Our target is a putative endonuclease from Bacteroidota.

Target sequence: MEEFVVYVLYSEKFYKTYTGFTSNILERFKSHNYFAKSGYTIKFRPWKVIQVEFFNKKKDAMKREKFLKMDKVDYSLNL

Starting minibinder sequence: SPLGTLQRLQRRLARRLRTRRAKRALRRVERAVRRFGRGEITEREALDIQEELQKAVEAEGDPETAKVVQRVAAGLYPYIASVS

The predicted pose of the binder on its target:
Amino acid sequence: MEEFVVYVLYSEKFYKTYTGFTSNILERFKSHNYFAKSGYTIKFRPWKVIQVEFFNKKKDAMKREKFLKMDKVDYSLNL
Amino acid sequence: SPLGTLQRLQRRLARRLRTRRAKRALRRVERAVRRFGRGEITEREALDIQEELQKAVEAEGDPETAKVVQRVAAGLYPYIASVS
């Protein structure tokens, strides 16, 4: 049974957050922070992972991701 | 503590590993965690060493062990933040 990870990235340099989910956090973080050639996250490198949550069902991970994108928390003061 | 949490996850993983490759890869990760904490290697180097552990675990073919290695990988991030 596959696990899903909902994650939050924070760019200290640019004060930006990014929320996503994945079944492979290691590969996904390396893509965001090092290897992807296009997309939102390349503009605000470097990133740190500041939050991870695990789910057994994809739909639960998707609901959590949507919630975190809509109800943002100010991570700059909590780091 | 972030290091304590990571070490507990690594011990949980160690109890599940079956192959020499995976056991060796875990020892390399344990050393990499200490070296990163001392400023001797980069984040990318530590993540690359963790990636070999993940591949070795995938080769064992046990989905429960694969879940544990993902939790170990996720545990690196709070530790990295605590040292940086």
């Amino acid at each position: 049974m596959e696990e899903f990870v909902v994650y939050v990235l924070y760019s200290e340099k640019f004060y930006k957050t990014y929320t996503g989910f994945t079944s492979n956090i290691l590969e996904r973080f390396k893509s965001h922070n090092y290897f992807a050639k296009s997309g939102y996250t390349i503009k605000f490198r470097p990133w740190k992972v500041i939050q991870v949550e695990f789910f057994n069902k994809k739909k639960d991970a998707m609901k959590r991701e949507k919630f975190l994108k809509m109800d943002k928390v100010d991570y700059s003061l909590n780091l | 503590s972030p290091l304590g949490t990571l070490q507990r996850l690594q011990r949980r993983l160690a109890r599940r590993l079956r192959t020499r490759r995976a056991k060796r890869a875990l020892r390399r990760v344990e050393r990499a965690v200490r070296r990163f904490g001392r400023g001797e290697i980069t984040e990318r180097e530590a993540l690359d060493i963790q990636e070999e552990l993940q591949k070795a675990v995938e080769a064992e073919g046990d989905p429960e062990t694969a879940k544990v290695v993902q939790r170990v990988a996720a545990g690196l991030y709070p530790y990295i933040a605590s040292v940086s």

Every structure here is predicted, and every outcome comes from comparing modelled interfaces, not from measurement.

We begin with Q54→R, in helix 3 of the binder, and it ranks far lower than the starting design. The glutamine makes a hydrogen bond to the target's N24, whereas with arginine the prediction cannot place the binder reliably. Perhaps a longer, positively charged side chain is hard to accommodate here, but we have no trustworthy contacts to check. The starting design remains our reference, the best design so far, on which each new variant is built.

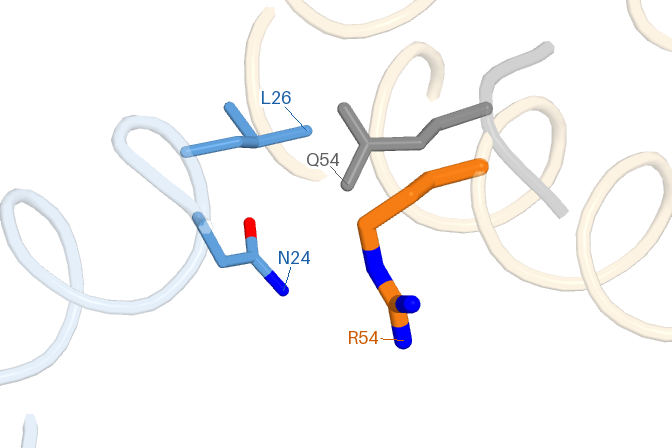
Q54→R near target N24 and L26, with the old side chain in gray, the new one in orange and the target's residues in blue. Each close-up shows one of several predicted models, with close polar atoms joined by dashes; only those that persist from model to model count as bonds in the text.

Over in helix 4, Q70→V brings a large predicted loss. Glutamine rests against the target's V5 and I25 and hydrogen-bonds to the backbone of N24 and I25. With valine, no dependable arrangement of the complex emerges. Its short, branched side chain cannot form those bonds and is less comfortable in a helix, either of which could be the cause. We keep Q70.

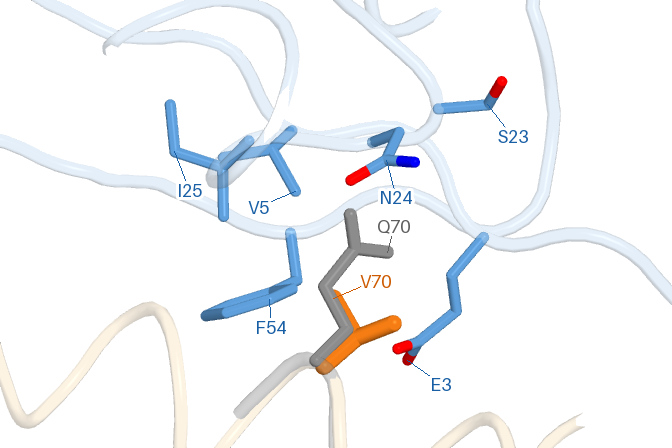
Q70→V laid onto the earlier design's pose, with target E3, V5, S23, N24, I25 and F54.

Further along that helix, Y77→L ranks higher than the reference. Tyrosine lies against the target's F29 and V49, and leucine keeps both while adding I25. Elsewhere, binder E43 gains contact with target Y34 and binder Q70 bonds to the backbone of target E3, though binder L47 and E51 lose touch with target L26. A compact, wholly nonpolar side chain probably fits this greasy patch better than a ring with a hydroxyl. This variant becomes the reference.

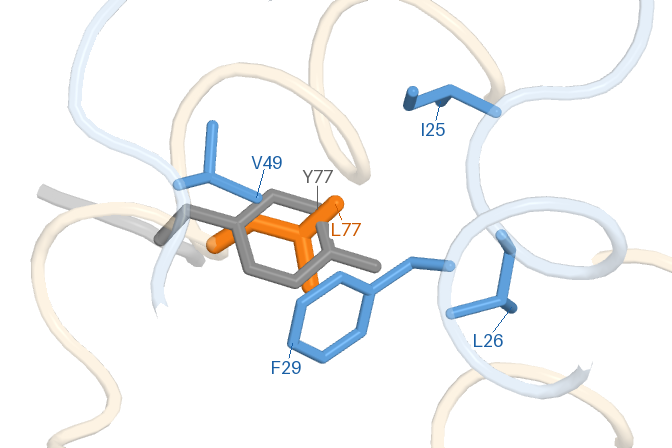
Y77→L among target I25, L26, F29 and V49.

Now take Q50→M, in helix 3, which makes essentially no predicted difference. Glutamine and methionine both lean on the target's L26, and the binder's L77 now reaches that residue too. The two side chains are similar in length, so they may cover the leucine about equally well despite their different polarity. The reference keeps its glutamine.

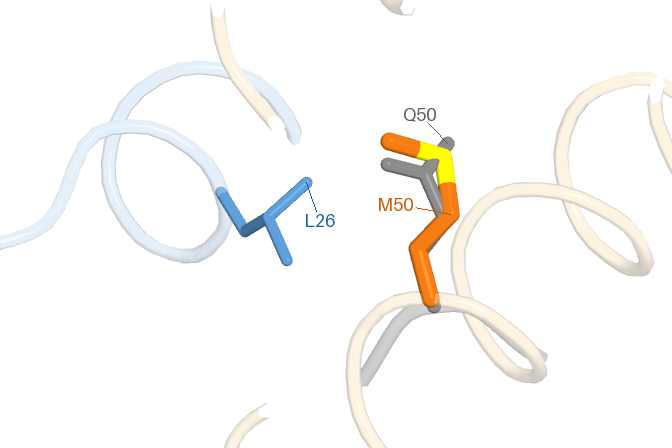
Q50→M beside target L26.

With P78→L, in helix 4, the design comes out far ahead in the prediction. Proline touches only V49 on the target, while leucine extends across V49, I50 and the target's own L77. Binder L47 also regains target L26, although binder Q54 gives up its bond to target N24, and binder Q70 its contacts with target E3 and V5.

Two explanations are plausible. Leucine covers more of a nonpolar strand, and it restores the backbone amide hydrogen that proline lacks, which may steady the helix. This substitution does both at once, so we cannot separate them. The reference now carries Y77→L + P78→L.

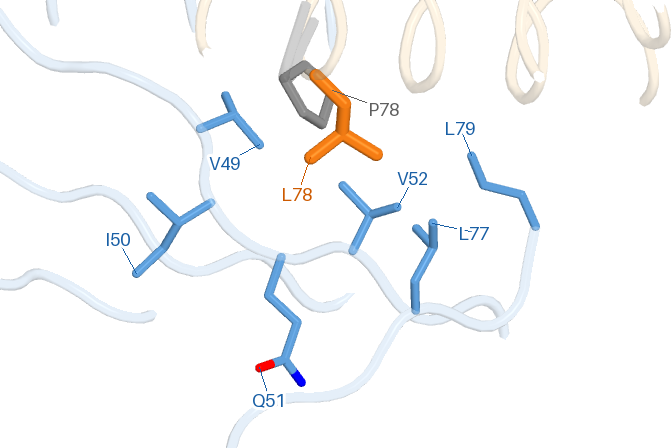
P78→L with target V49, I50, Q51, V52, L77 and L79.

Back in helix 3, L47→D ranks about level with this reference. Leucine sits against the target's L26, F29 and K30. Aspartate loses F29 but hydrogen-bonds to target Y34, as does the backbone of binder R44, while binder E43 lets go of target N33 and Y34. It looks like an even trade of contacts, and we stay with leucine.

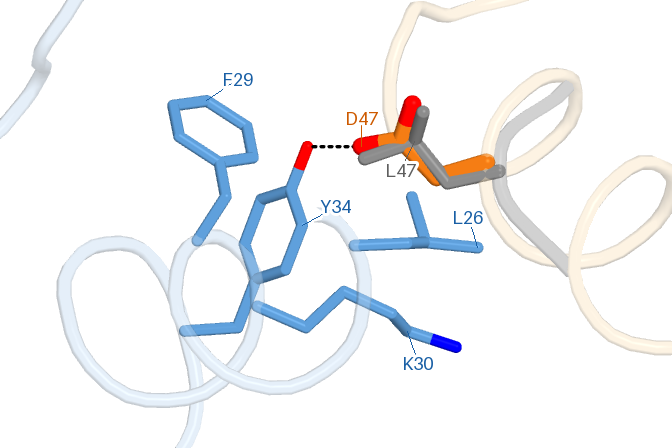
L47→D facing target L26, F29, K30 and Y34.

One turn earlier, R44→K is expected neither to help nor to hurt. Arginine lies along the target's Y34 and F35, with its positive charge near that of target K30. Lysine keeps both aromatic contacts without that close approach. Binder Q54 recovers its bond to target N24, and binder L77 slips off target I25. Either side chain seems to offer the rings enough hydrocarbon, and the reference is unchanged.

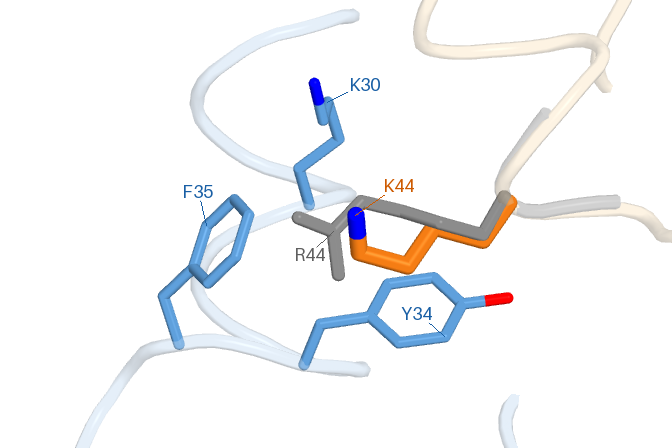
R44→K alongside target K30, Y34 and F35.

The substitution L47→E comes out roughly even in the prediction. Like leucine, glutamate touches the target's L26 and F29, but it exchanges K30 for contact and a hydrogen bond with Y34. Binder E43 again loses contacts, including its bond to target N33, while binder Q70 gains bonds to the target backbone at S23 and N24. An acid at position 47 may partly compete with E43 for the same patch. We do not carry it forward.

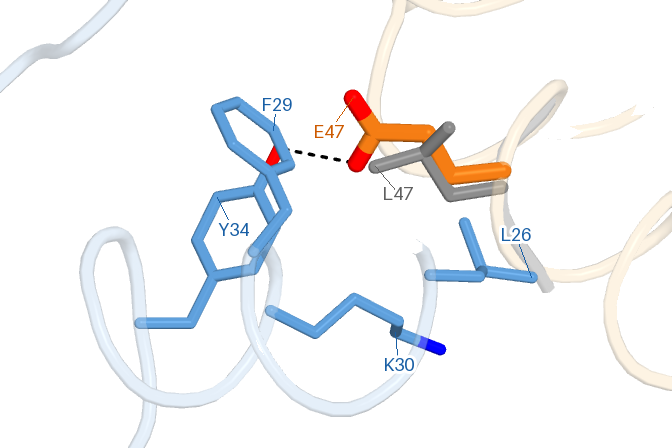
L47→E with target L26, F29, K30 and Y34.

What about Q54→S? The ranking hardly moves. In the current reference, this helix 3 glutamine rests on the target's L26, which the shorter serine only grazes, and binder E51 picks up contact with that leucine. So glutamine itself appears dispensable here. That suggests arginine's trouble lies in its bulk or charge, though it was tried in a different background. Q54 stays.

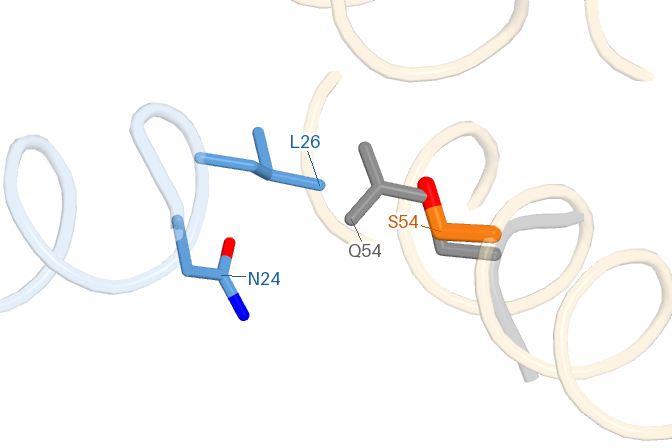
Q54→S near target N24 and L26.

Also in helix 3, D48→F gives neither a predicted gain nor a loss. Aspartate forms a salt bridge with the target's K30, and phenylalanine finds no lasting partner on the target. Why would a salt bridge matter so little? Possibly because binder E51 pairs with the same lysine, and because ion pairs exposed to water often contribute little. The reference retains D48.

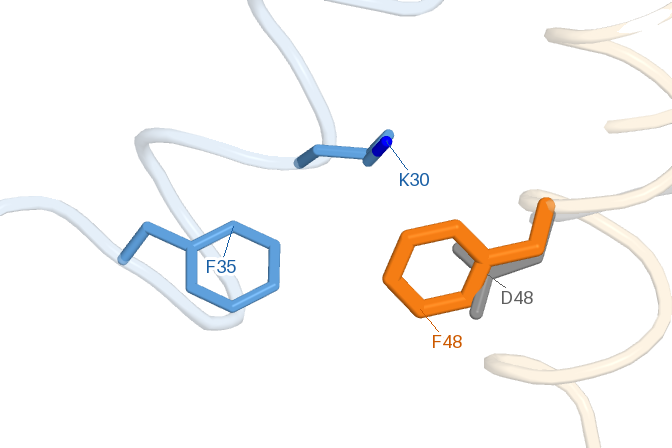
D48→F with target K30 and F35.

The variant R44→L ranks alongside the reference. Leucine preserves arginine's contacts with the target's Y34 and F35 and removes the positive charge near K30. Arginine, lysine and leucine all fare alike, so I would infer that this helix 3 position supplies a surface for the aromatic rings and that its charge matters little. We continue with arginine.

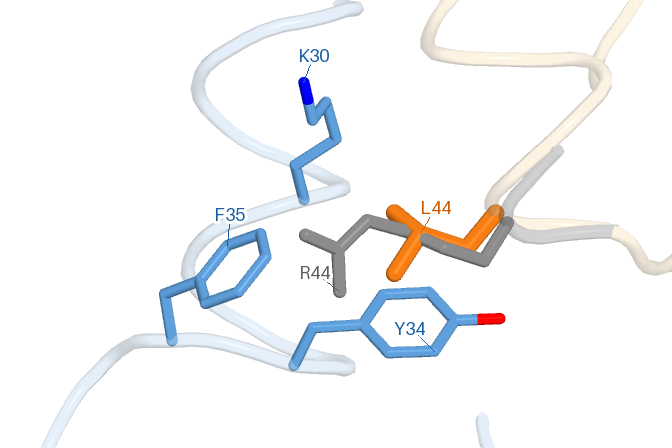
R44→L next to target K30, Y34 and F35.

In helix 4, K67→R leaves the prediction about where it was. Both side chains hydrogen-bond to the backbone of the target's M1 and lie against E3. One long, positive residue apparently stands in for the other at the target's amino terminus, and lysine remains in the reference.

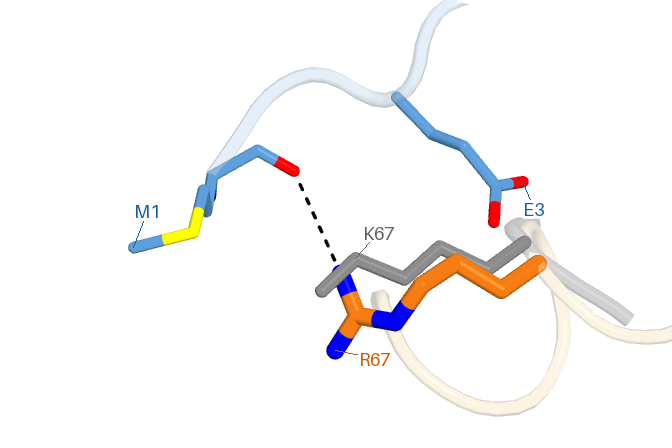
K67→R beside target M1 and E3.

For E51→W, in helix 3, the predicted result is close to a tie. Glutamate's salt bridge to the target's K30 gives way to tryptophan's contacts with L26 and E27. Binder Q54 regains its bond to target N24, but binder L47 parts from target K30 and binder E43 no longer rests against target Y34. The ring's broad surface may just repay what is lost, and the substitution is not kept.

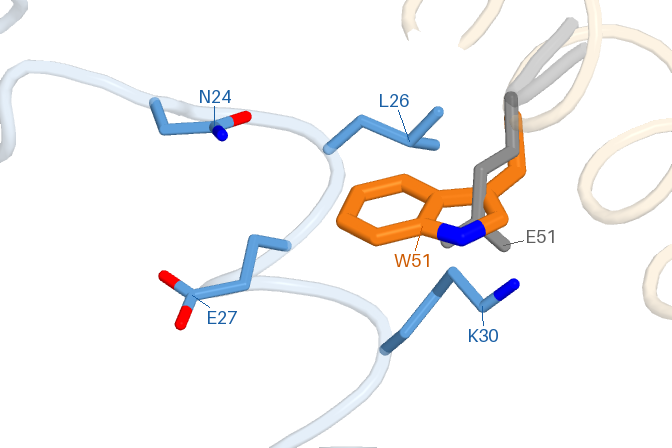
E51→W among target N24, L26, E27 and K30.

Returning to helix 4, L78→M ranks about the same as the reference. Methionine holds on to the target's V49 and I50 and trades target L77 for Q51 and V52. The contact between binder L9, in helix 1, and target L79 also disappears. A flexible nonpolar chain running along the strand seems to serve as well as leucine, which we retain.

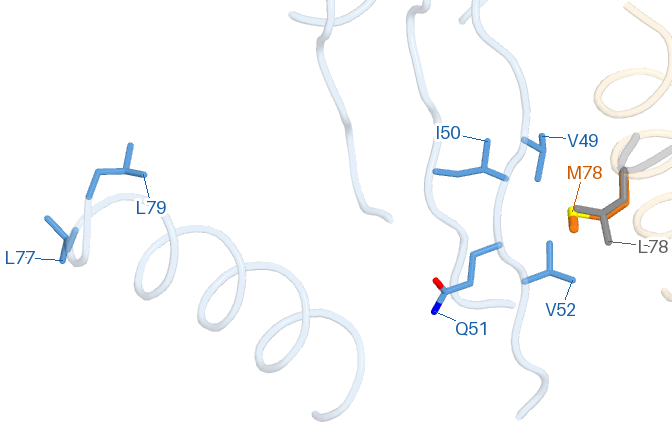
L78→M with target V49, I50, Q51, V52, L77 and L79.

Next door on the binder, L77→Q is expected to hurt. Glutamine still meets the target's F29 and V49 but misses I25, just as tyrosine does. That contact alone is unlikely to be the explanation, since R44→K loses it without a penalty. More probably, a polar group is costly among these nonpolar side chains, which would fit both glutamine and tyrosine. Leucine stays.

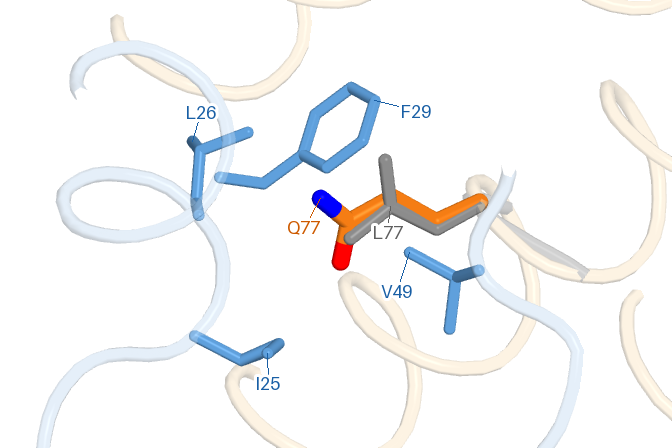
L77→Q on the binder, facing target I25, L26, F29 and V49.

With L78→R, the prediction shows no real change. Arginine gives up leucine's contact with target L77, but still lies across the target's V49 and I50 and adds a hydrogen bond to the V49 backbone. Its long hydrocarbon stem presumably does much of leucine's job. Leucine, methionine and arginine all reach I50 and all avoid proline's backbone constraint, so both explanations for the earlier gain remain open. The reference is unchanged.

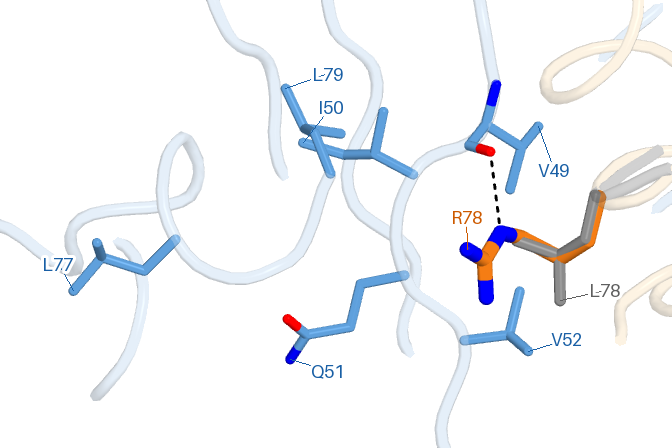
L78→R with target V49, I50, Q51, V52, L77 and L79.

The best design overall is therefore Y77→L + P78→L. It ranks far higher than the start, and its interface is predicted with confidence.

Final sequence: SPLGTLQRLQRRLARRLRTRRAKRALRRVERAVRRFGRGEITEREALDIQEELQKAVEAEGDPETAKVVQRVAAGLLLYIASVS

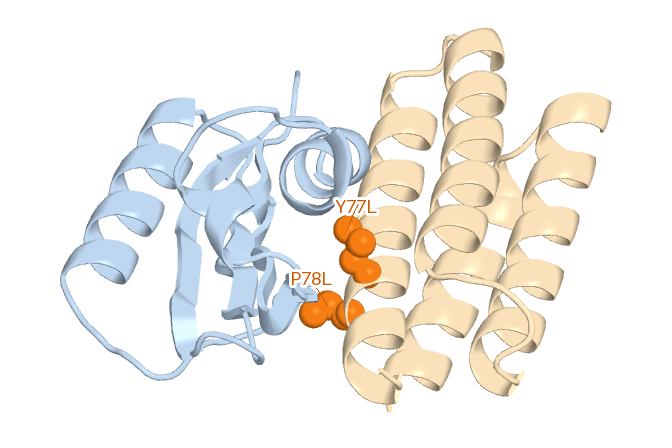
The whole final complex, with the target in pale blue, the binder in pale orange and the side chains of Y77→L + P78→L as orange spheres.

So what does this target want from a binder? The predictions favor two helices laid across a largely nonpolar surface, with the gains coming from helix 4. At binder position 77 they prefer leucine to tyrosine or glutamine against the target's I25, F29 and V49. At position 78 they prefer a helix-friendly side chain long enough to span target V49 and I50, whether leucine, methionine or arginine. They also favor keeping binder Q70, whose amide bonds to the target backbone. Binder R71 pairs with target E3, and binder A74 sits against target V52 and F54, but neither has been varied.

Helix 3 covers the target's L26, F29, K30, Y34 and F35 and is more forgiving. Binder positions 44, 47, 48, 50 and 51 each accept quite different chemistry, one at a time, without predicted gain or loss, and position 54 accepts glutamine or serine. What the predictions advise against is arginine at 54, valine at 70, a polar side chain at 77 and proline at 78.